A binder for this site on HmoA, a heme-degrading monooxygenase from Sphaerisporangium, must suit two kinds of chemistry at once. Helices rich in arginine, histidine and acidic residues lie beside strands and loops that present methionine and proline. Covering a nonpolar patch releases water favorably, whereas burying a charged or polar group is costly unless the binder supplies a partner for it.

The target sequence is: MNAKDSRTQQDERRDGRARAGATRARAGARPAGEDSVYRVMVKLRIHPGMERDFERTWREIAATISRQPANLGQSLAKSPDEDGVYYIVSDWENEERFREFEHSPEHAANRMRLDPFRDPAGTSMTPMLVASRLGAQPAPGRVRVALYLNEPESDRGSVENAYHQISTTLAGRPGLRGNELLRSLRDPRRYAVLSEWDDVPTYREWERSPEHLPTTSPLARYHDKGLGIFGSYEVVAAY

The starting binder is a nanobody of 113 residues: EVQLVESGGGVVQPGGSLRLSCVASRITYDSYDMAWYRQTPGNQRDWLATINLYGVTFYADSVKGRFTVSRDNAKNTVYLQMNSLRPEDTALYYCRDLYFDYWGQGTLVTVSS

Folding the sequences together gives this model.
Amino acid sequence: MNAKDSRTQQDERRDGRARAGATRARAGARPAGEDSVYRVMVKLRIHPGMERDFERTWREIAATISRQPANLGQSLAKSPDEDGVYYIVSDWENEERFREFEHSPEHAANRMRLDPFRDPAGTSMTPMLVASRLGAQPAPGRVRVALYLNEPESDRGSVENAYHQISTTLAGRPGLRGNELLRSLRDPRRYAVLSEWDDVPTYREWERSPEHLPTTSPLARYHDKGLGIFGSYEVVAAY
Amino acid sequence: EVQLVESGGGVVQPGGSLRLSCVASRITYDSYDMAWYRQTPGNQRDWLATINLYGVTFYADSVKGRFTVSRDNAKNTVYLQMNSLRPEDTALYYCRDLYFDYWGQGTLVTVSS
Repeated sequence: MNAKDSRTQQDERRDGRARAGATRARAGARPAGEDSVYRVMVKLRIHPGMERDFERTWREIAATISRQPANLGQSLAKSPDEDGVYYIVSDWENEERFREFEHSPEHAANRMRLDPFRDPAGTSMTPMLVASRLGAQPAPGRVRVALYLNEPESDRGSVENAYHQISTTLAGRPGLRGNELLRSLRDPRRYAVLSEWDDVPTYREWERSPEHLPTTSPLARYHDKGLGIFGSYEVVAAY
Repeated sequence: EVQLVESGGGVVQPGGSLRLSCVASRITYDSYDMAWYRQTPGNQRDWLATINLYGVTFYADSVKGRFTVSRDNAKNTVYLQMNSLRPEDTALYYCRDLYFDYWGQGTLVTVSS
């Protein structure tokens, strides 16, 4: 695990799409869902040697998708640790709007263009809700760091409360550009904190700082040791 | 929670055919990209075939031309038609939902004289 027990990331979307907002959840008081951004995270493995053509094709497709009123953003990140591994992040106003797009002729055409690049055995998709968000929209060259969390049933809602404490403390931290709390729809007890930083050295300055451990300690007991920590990865395109 | 249930396995002679089925239930967030894998004892699961939500299919070289994946979205079912079976096709066969990374329990196929 190369990330700390918590992450803080600010993430701004296109300003004209105000329906997308962070969900405020008290412990067990309000389920995340109806007003939260619906995020589809897709892990892909790209065939060796096809990475550049994949990225170019994805940029064309993502630019078009991002102009749809219901799409709130598209980004692509590359793993430094796994050859050919990428993560697509596709944000939507809600699940219904994503499913309408997913079943459209446009999506079918997009898949015909992208599927030849990817290893069909190496793809997975995780739908998530953005339960809380601070910060700017992702930008190329930034580094994303993920911290995975499990919330015990007995502590329902406590991860969101602890995250709120941390995100308030981190607001304005130099070099931190975005911070999000994500809740898995596949397993609602699983969360991730996704932070975005100017670069690796800036993240490591935070990691080594005397403020790091006291700030992140409210989340420490929820760290998902079974999944391990996915390390940092570079944003290569965003819309 | 999602459950995938494979069926249709059994014992068959070399050169024979079987049709496997994978029925998905309780999927509120259905992925239509579905795949078949197989596993022999002591080995990792081997990818065989994938069918995306539009019916486009992909195959591993080891089964191309002999196996056909298909789907019936109205029944929420994916099929694997296996022809010209060989003893090395003996394995536990799994379906997988690639979007939510769910797996079935497996169905056993035995190819022997």

Residues are numbered sequentially along each chain, not by an antibody scheme. Nothing here is measured; the structures and the effects on binding are all computed predictions. Each design is compared with the parent sequence, meaning the best one so far.

We begin with S31P in the binder's CDR1, where Ser31 has no steady contact with the target. Provided this mutation is present, the binder's hold is predicted to tighten. The Pro31 backbone hydrogen-bonds to target Arg99, binder Asp30 gains a salt bridge to that arginine and a hydrogen bond to target His103, and binder Tyr32 meets target Met125. Binder Tyr37 and Tyr54 give up some hydrogen bonds. Proline restricts the backbone and may settle the loop in a useful shape. S31P joins the parent sequence.

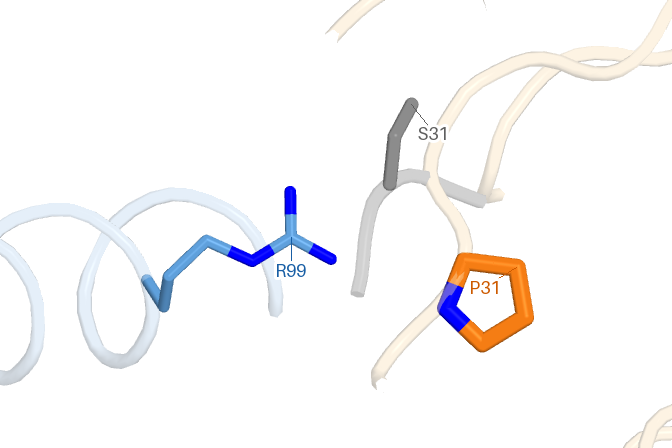
S31P beside target Arg99, with the old side chain in gray, the new one in orange and the target in blue. These views use one predicted model apiece and draw its polar contacts as dashes; the text follows the consensus of the predictions, so the two can differ.

N52H replaces a CDR2 asparagine that hydrogen-bonds to target Asp115. When introduced into this binder, it greatly impairs predicted binding. No reliable complex emerges, so we can only infer that the larger ring cannot reproduce the amide's hydrogen bond geometry.

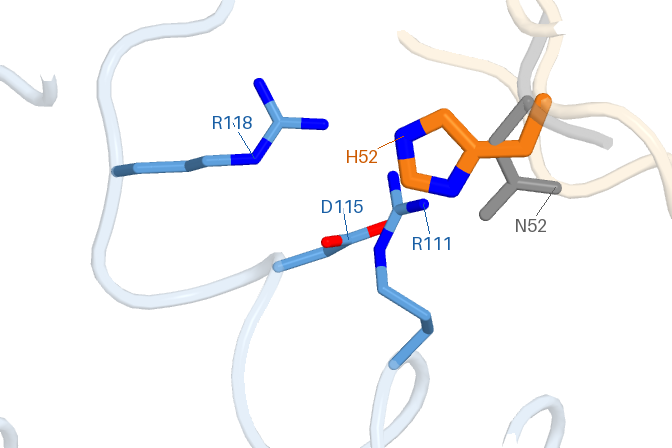
N52H overlaid on the parent pose, near target Arg111, Asp115 and Arg118.

L98D and Y99D alter CDR3, where Leu98 grazes target Thr123 and Met125, and Tyr99 hydrogen-bonds to target Tyr38 while resting against Phe98 and Met125. The pair is computed to be strongly unfavorable for binding. The binder's placement becomes uncertain. Adjacent carboxylates are probably costly to bury against this largely nonpolar patch, though neither mutation is tested alone.

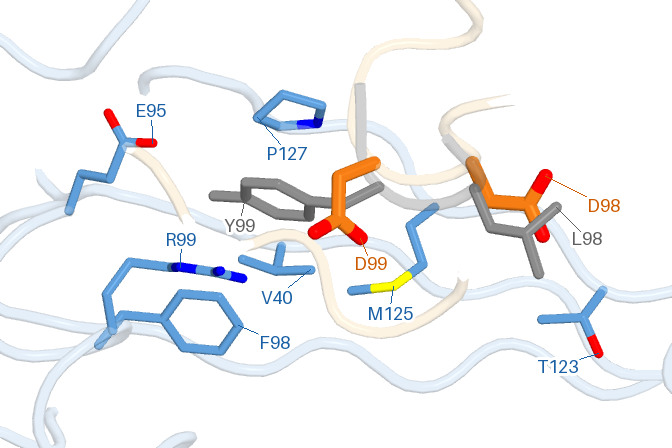
L98D and Y99D overlaid on the parent pose, near target Phe98, Thr123 and Met125.

N52T returns to the binder asparagine that pairs with target Asp115. Put simply, the binder is expected to stick far less tightly. The model finds no dependable arrangement. Threonine can donate a hydrogen bond, but its shorter, branched side chain may not reach. Taken with histidine, this suggests that polarity alone is insufficient here.

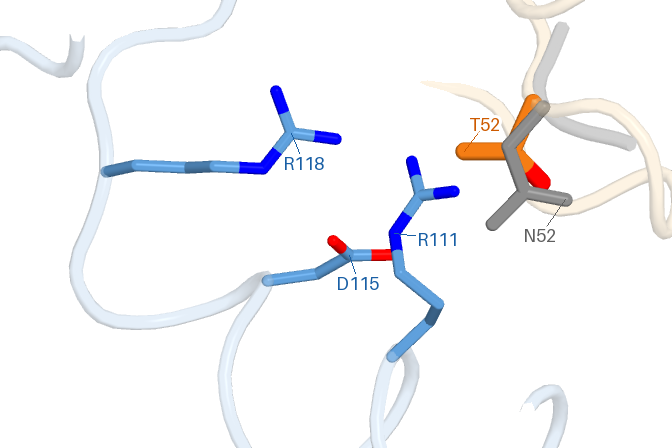
N52T with target Arg111, Asp115 and Arg118.

The next design combines D30Y and F58S. Binder Asp30 engages target Arg99 and His103, while binder Phe58, in CDR2, lies against target Asp115 and Pro120. As far as predicted binding goes, the combination is highly detrimental. No trustworthy contacts can be read from it. A bulky ring at a polar site, the loss of aromatic packing, or both could be responsible.

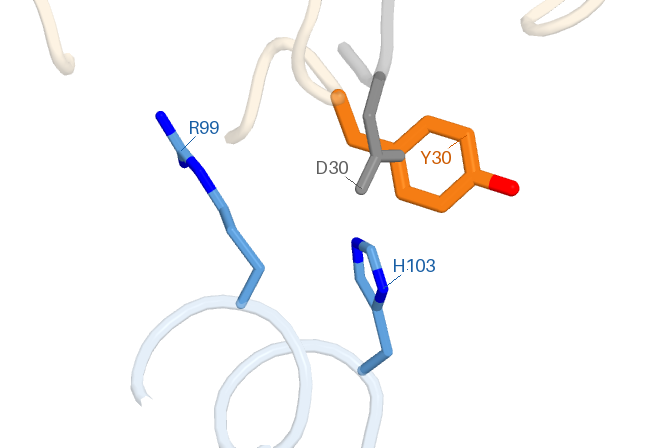
D30Y with target Arg99 and His103.

D30L changes only the aspartate that faces target Arg99 and His103. Modelled binding under this mutation is severely impaired, and the complex is poorly defined. Leucine's side chain cannot hydrogen-bond, so it may shield these polar residues from water while offering nothing in return.

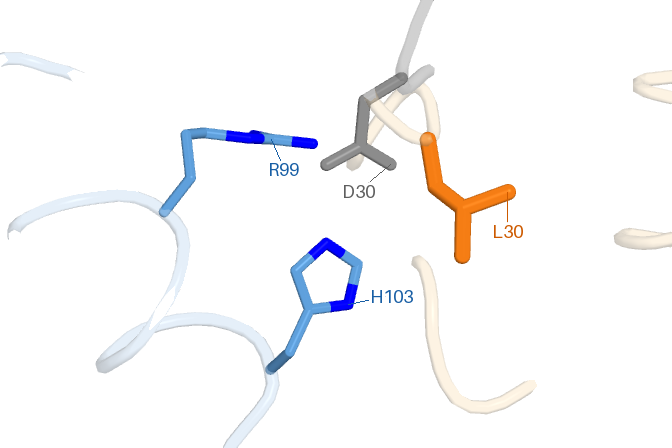
D30L overlaid on the parent pose, near target Arg99 and His103.

Now consider Y99L with F100A in CDR3. Binder Tyr99 contacts target Tyr38, Phe98 and Met125, while binder Phe100 only brushes target Glu95 and Arg186. With both mutations present, the hold on the target is predicted to tighten. Leu99 nestles against target Met125 and Pro127, and Ala100 makes slight contact with target Arg186. Smaller nonpolar side chains may let the loop sit more comfortably along the strand, although the credit cannot be divided. Both are carried forward.

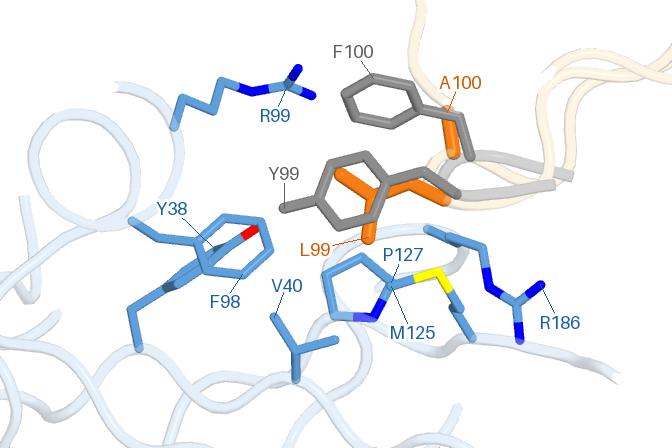
Y99L and F100A with target Phe98, Met125, Pro127 and Arg186.

D101S replaces the CDR3 aspartate that forms a salt bridge with target Arg186. Introduced into this parent sequence, it sharply impairs computed binding. The binder shifts on the target, and Ser101 just reaches target Ser124. The charge pair probably helps orient the loop in this background.

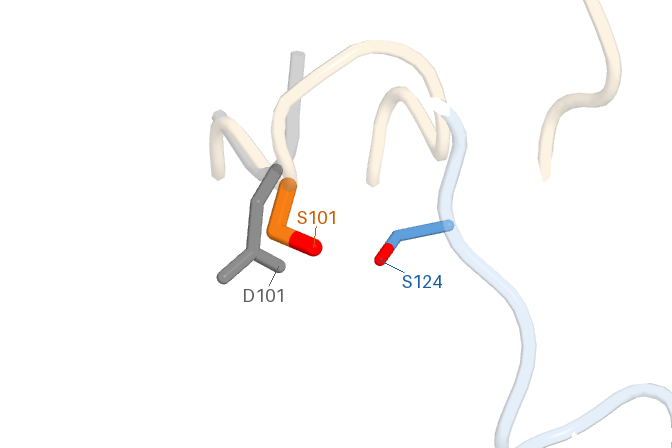
D101S near target Ser124, with the parent overlaid on the new pose.

D30S revisits the aspartate that pairs with target Arg99 and hydrogen-bonds to target His103. This mutation is predicted to be roughly neutral for binding. Ser30 keeps the backbone hydrogen bond to target Arg99, while binder Arg96 and Leu98 gain contacts with target Thr123, and binder Ala100 with target Pro127. The salt bridge thus seems dispensable when the replacement is small and polar, perhaps helped by those CDR3 gains. The parent sequence keeps Asp30.

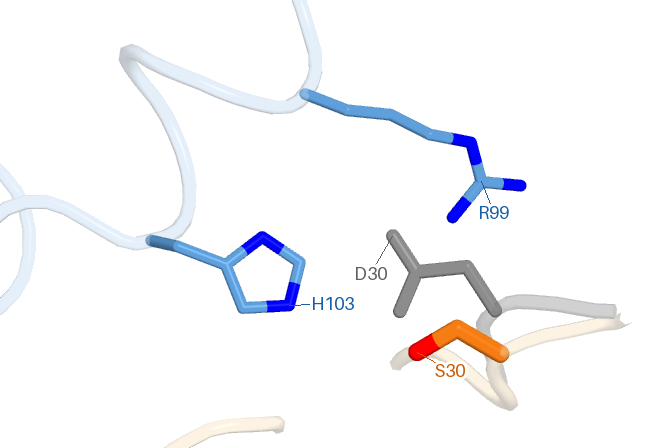
D30S with target Arg99 and His103.

Y54S and D101W affect separate loops. In CDR2, Tyr54 hydrogen-bonds to the backbone of target Glu102 and lies against Ala108 and Arg111; in CDR3, Asp101 pairs with target Arg186. In short, the modelled binder sticks much less tightly. It has no convincing placement. Stripping a ring from the helical face and exchanging a charge for a bulky indole could each contribute.

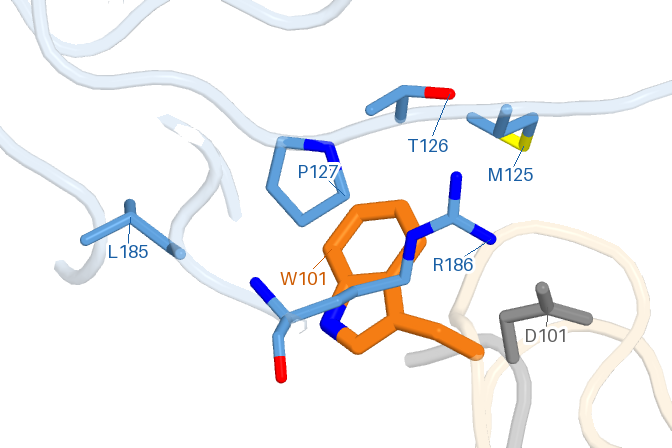
D101W overlaid on the parent pose, near target Pro127, Leu185 and Arg186.

T50M in CDR2 accompanies L98Y in CDR3. Binder Thr50 makes only glancing contact with target Pro120, as binder Leu98 does with target Met125. For predicted binding, the pair is highly beneficial. Met50 and Tyr98 both press against target Pro120, and the tyrosine also hydrogen-bonds to its backbone and covers target Thr123. Binder Arg96 gains a hydrogen bond to that threonine's backbone, and binder Ala100 engages target Pro127 and Arg186. The longer side chains plausibly fill space left open before. Both enter the parent sequence.

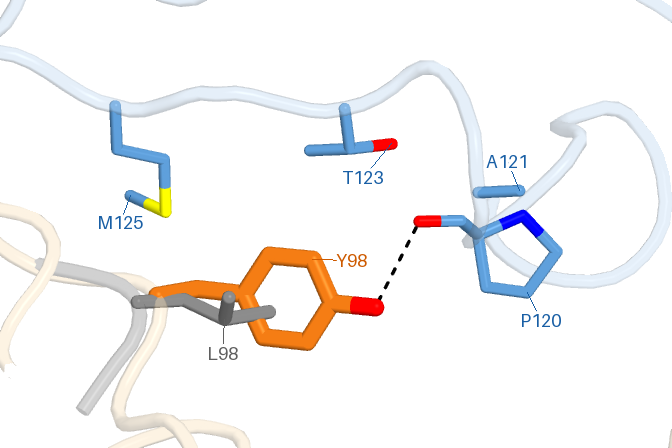
L98Y with target Pro120, Ala121, Thr123 and Met125.

L53I and L99Y replace a CDR2 leucine touching target Glu102 and His103 and a CDR3 leucine touching target Phe98 and Met125. Computed binding under these mutations is greatly impaired. Ile53 keeps only the Glu102 contact, while Tyr99 hydrogen-bonds to target Tyr38 and spreads over target Phe98, Arg99, Met125 and Pro127. Binder Tyr54 gains hydrogen bonds, but target Glu102 loses its packing with that ring and its hydrogen bond to binder Tyr32. With gains alongside losses, the contacts do not readily explain so large a decline.

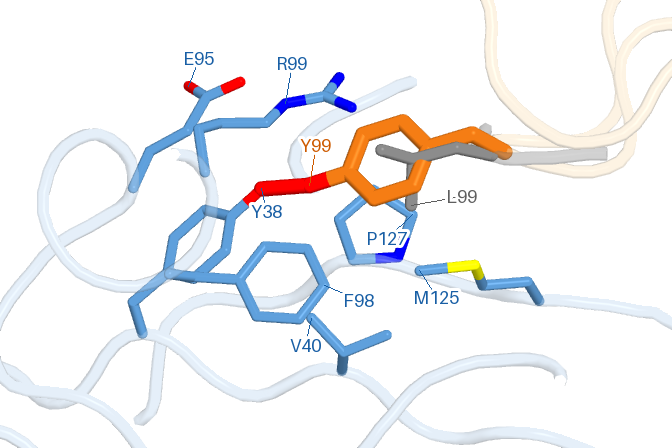
L99Y with target Tyr38, Phe98, Arg99, Met125 and Pro127.

R96T and A100L both lie in CDR3. Arg96 hydrogen-bonds to the backbone of target Thr123. Ala100 fits against target Pro127 and Arg186, and its backbone bonds to that arginine and to the backbone of target Met125. Provided both mutations are present, the binder's hold is expected to loosen greatly. No clear binding mode remains. Threonine probably lacks arginine's reach, and leucine may crowd the paired backbones.

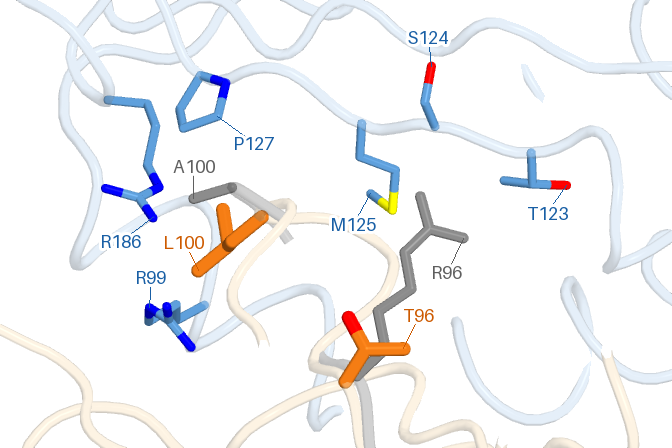
R96T and A100L overlaid on the parent pose, near target Thr123, Met125, Pro127 and Arg186.

Y98L with A100Y moves a tyrosine along CDR3, from the position covering target Pro120 and Thr123 to the one beside target Met125, Pro127 and Arg186. When introduced together, the mutations markedly impair predicted binding. Leu98 merely skims target Met125, while Tyr100 hydrogen-bonds to target Tyr38 and Glu95 and touches Pro127. Binder Asp101 regains a salt bridge to target Arg186, but binder Arg96 and Tyr102 lose their contacts. The new bonds apparently cannot replace the parent's fit along the strand.

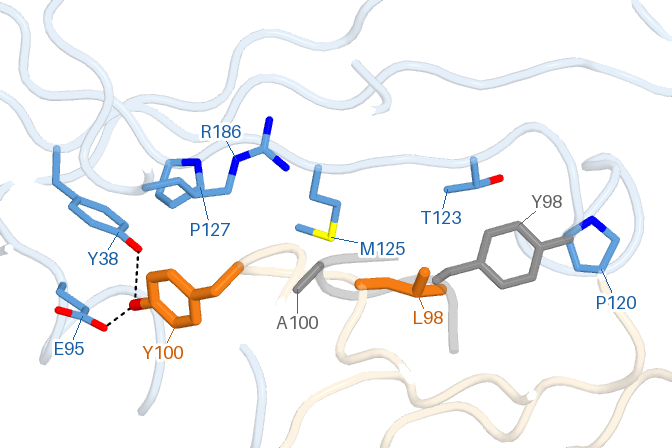
Y98L and A100Y with target Tyr38, Glu95, Pro120, Met125 and Pro127.

L99W changes only the binder leucine that rests on target Phe98 and Met125. It is computed to be very unfavorable for binding, and the binder cannot be placed with confidence. Tryptophan is largely nonpolar too, so its size and rigid shape are the likelier problem.

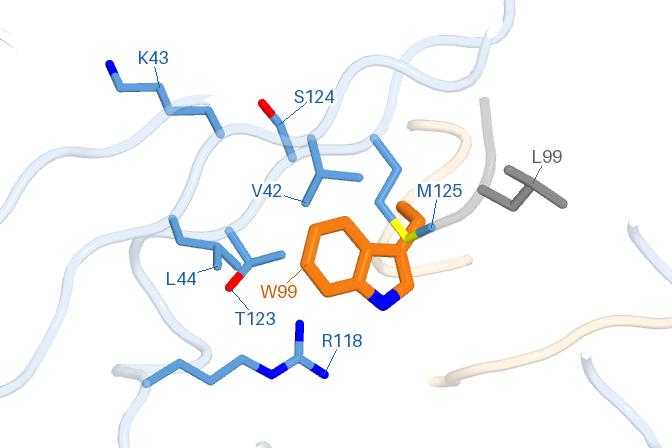
L99W overlaid on the parent pose, near target Val42, Leu44, Thr123 and Met125.

A100V adds two methyl groups to the binder alanine beside target Met125, Pro127 and Arg186. Put simply, it is predicted to make the binder stick less tightly. Val100 only grazes target Arg99 and Arg186. Binder Tyr29 gains packing on target Glu95, Glu96 and Arg99, but binder Asp30 loses its salt bridge and its bond to target His103, and binder Arg96 releases target Thr123. Even modest branching seems to disturb the close approach of the backbones.

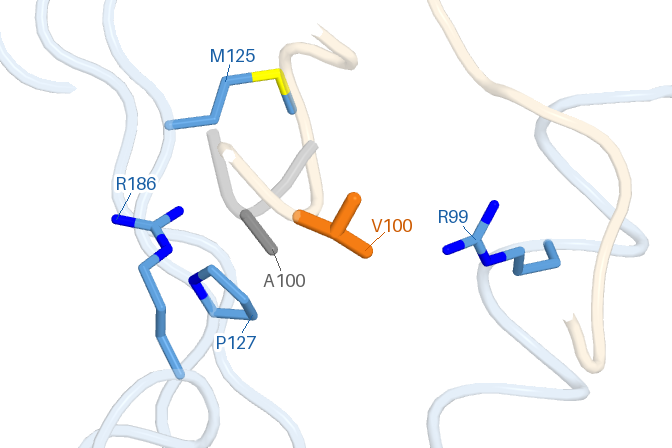
A100V with target Arg99, Met125, Pro127 and Arg186.

The best design overall carries S31P, T50M, L98Y, Y99L and F100A. Its interface is modelled with confidence, and its predicted binding is far better than that of the starting nanobody.

Its sequence is: EVQLVESGGGVVQPGGSLRLSCVASRITYDPYDMAWYRQTPGNQRDWLAMINLYGVTFYADSVKGRFTVSRDNAKNTVYLQMNSLRPEDTALYYCRDYLADYWGQGTLVTVSS

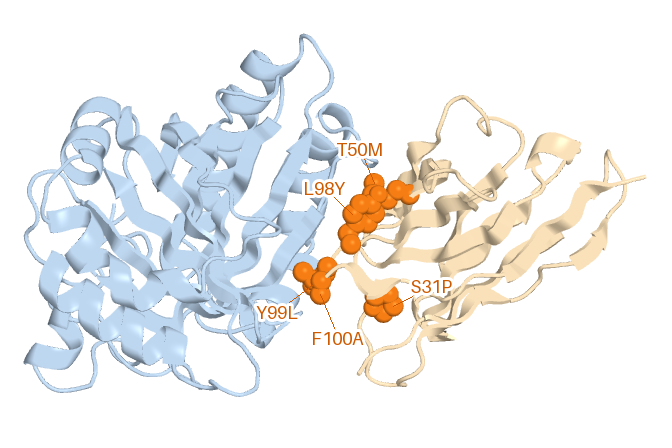
The whole final complex, with the target in pale blue, the binder in pale orange and the mutated side chains as orange spheres.

Against the target's helices, the predictions favor well-placed polar groups. Binder Asn52 pairs with target Asp115, and neither histidine nor threonine substitutes. Binder position 30, next to the helpful Pro31, accepts aspartate or serine facing target Arg99. Binder Tyr32 and Tyr54 engage target Glu102 and Arg111, and binder Asp33 pairs with target Arg111 and Arg118, though none of these is tested alone.

Along the target's stretch from Pro120 to Pro127, the predictions favor side chains matched to the available space: methionine at binder position 50 together with tyrosine at 98, leucine at 99 and alanine at 100, with Arg96 reaching the target backbone. Binder Asp101 is worth keeping, although its salt bridge is absent from the final model. The changes to avoid in the binder are a nonpolar side chain at 30, paired acids at 98 and 99, tryptophan at 99 and added bulk at 100.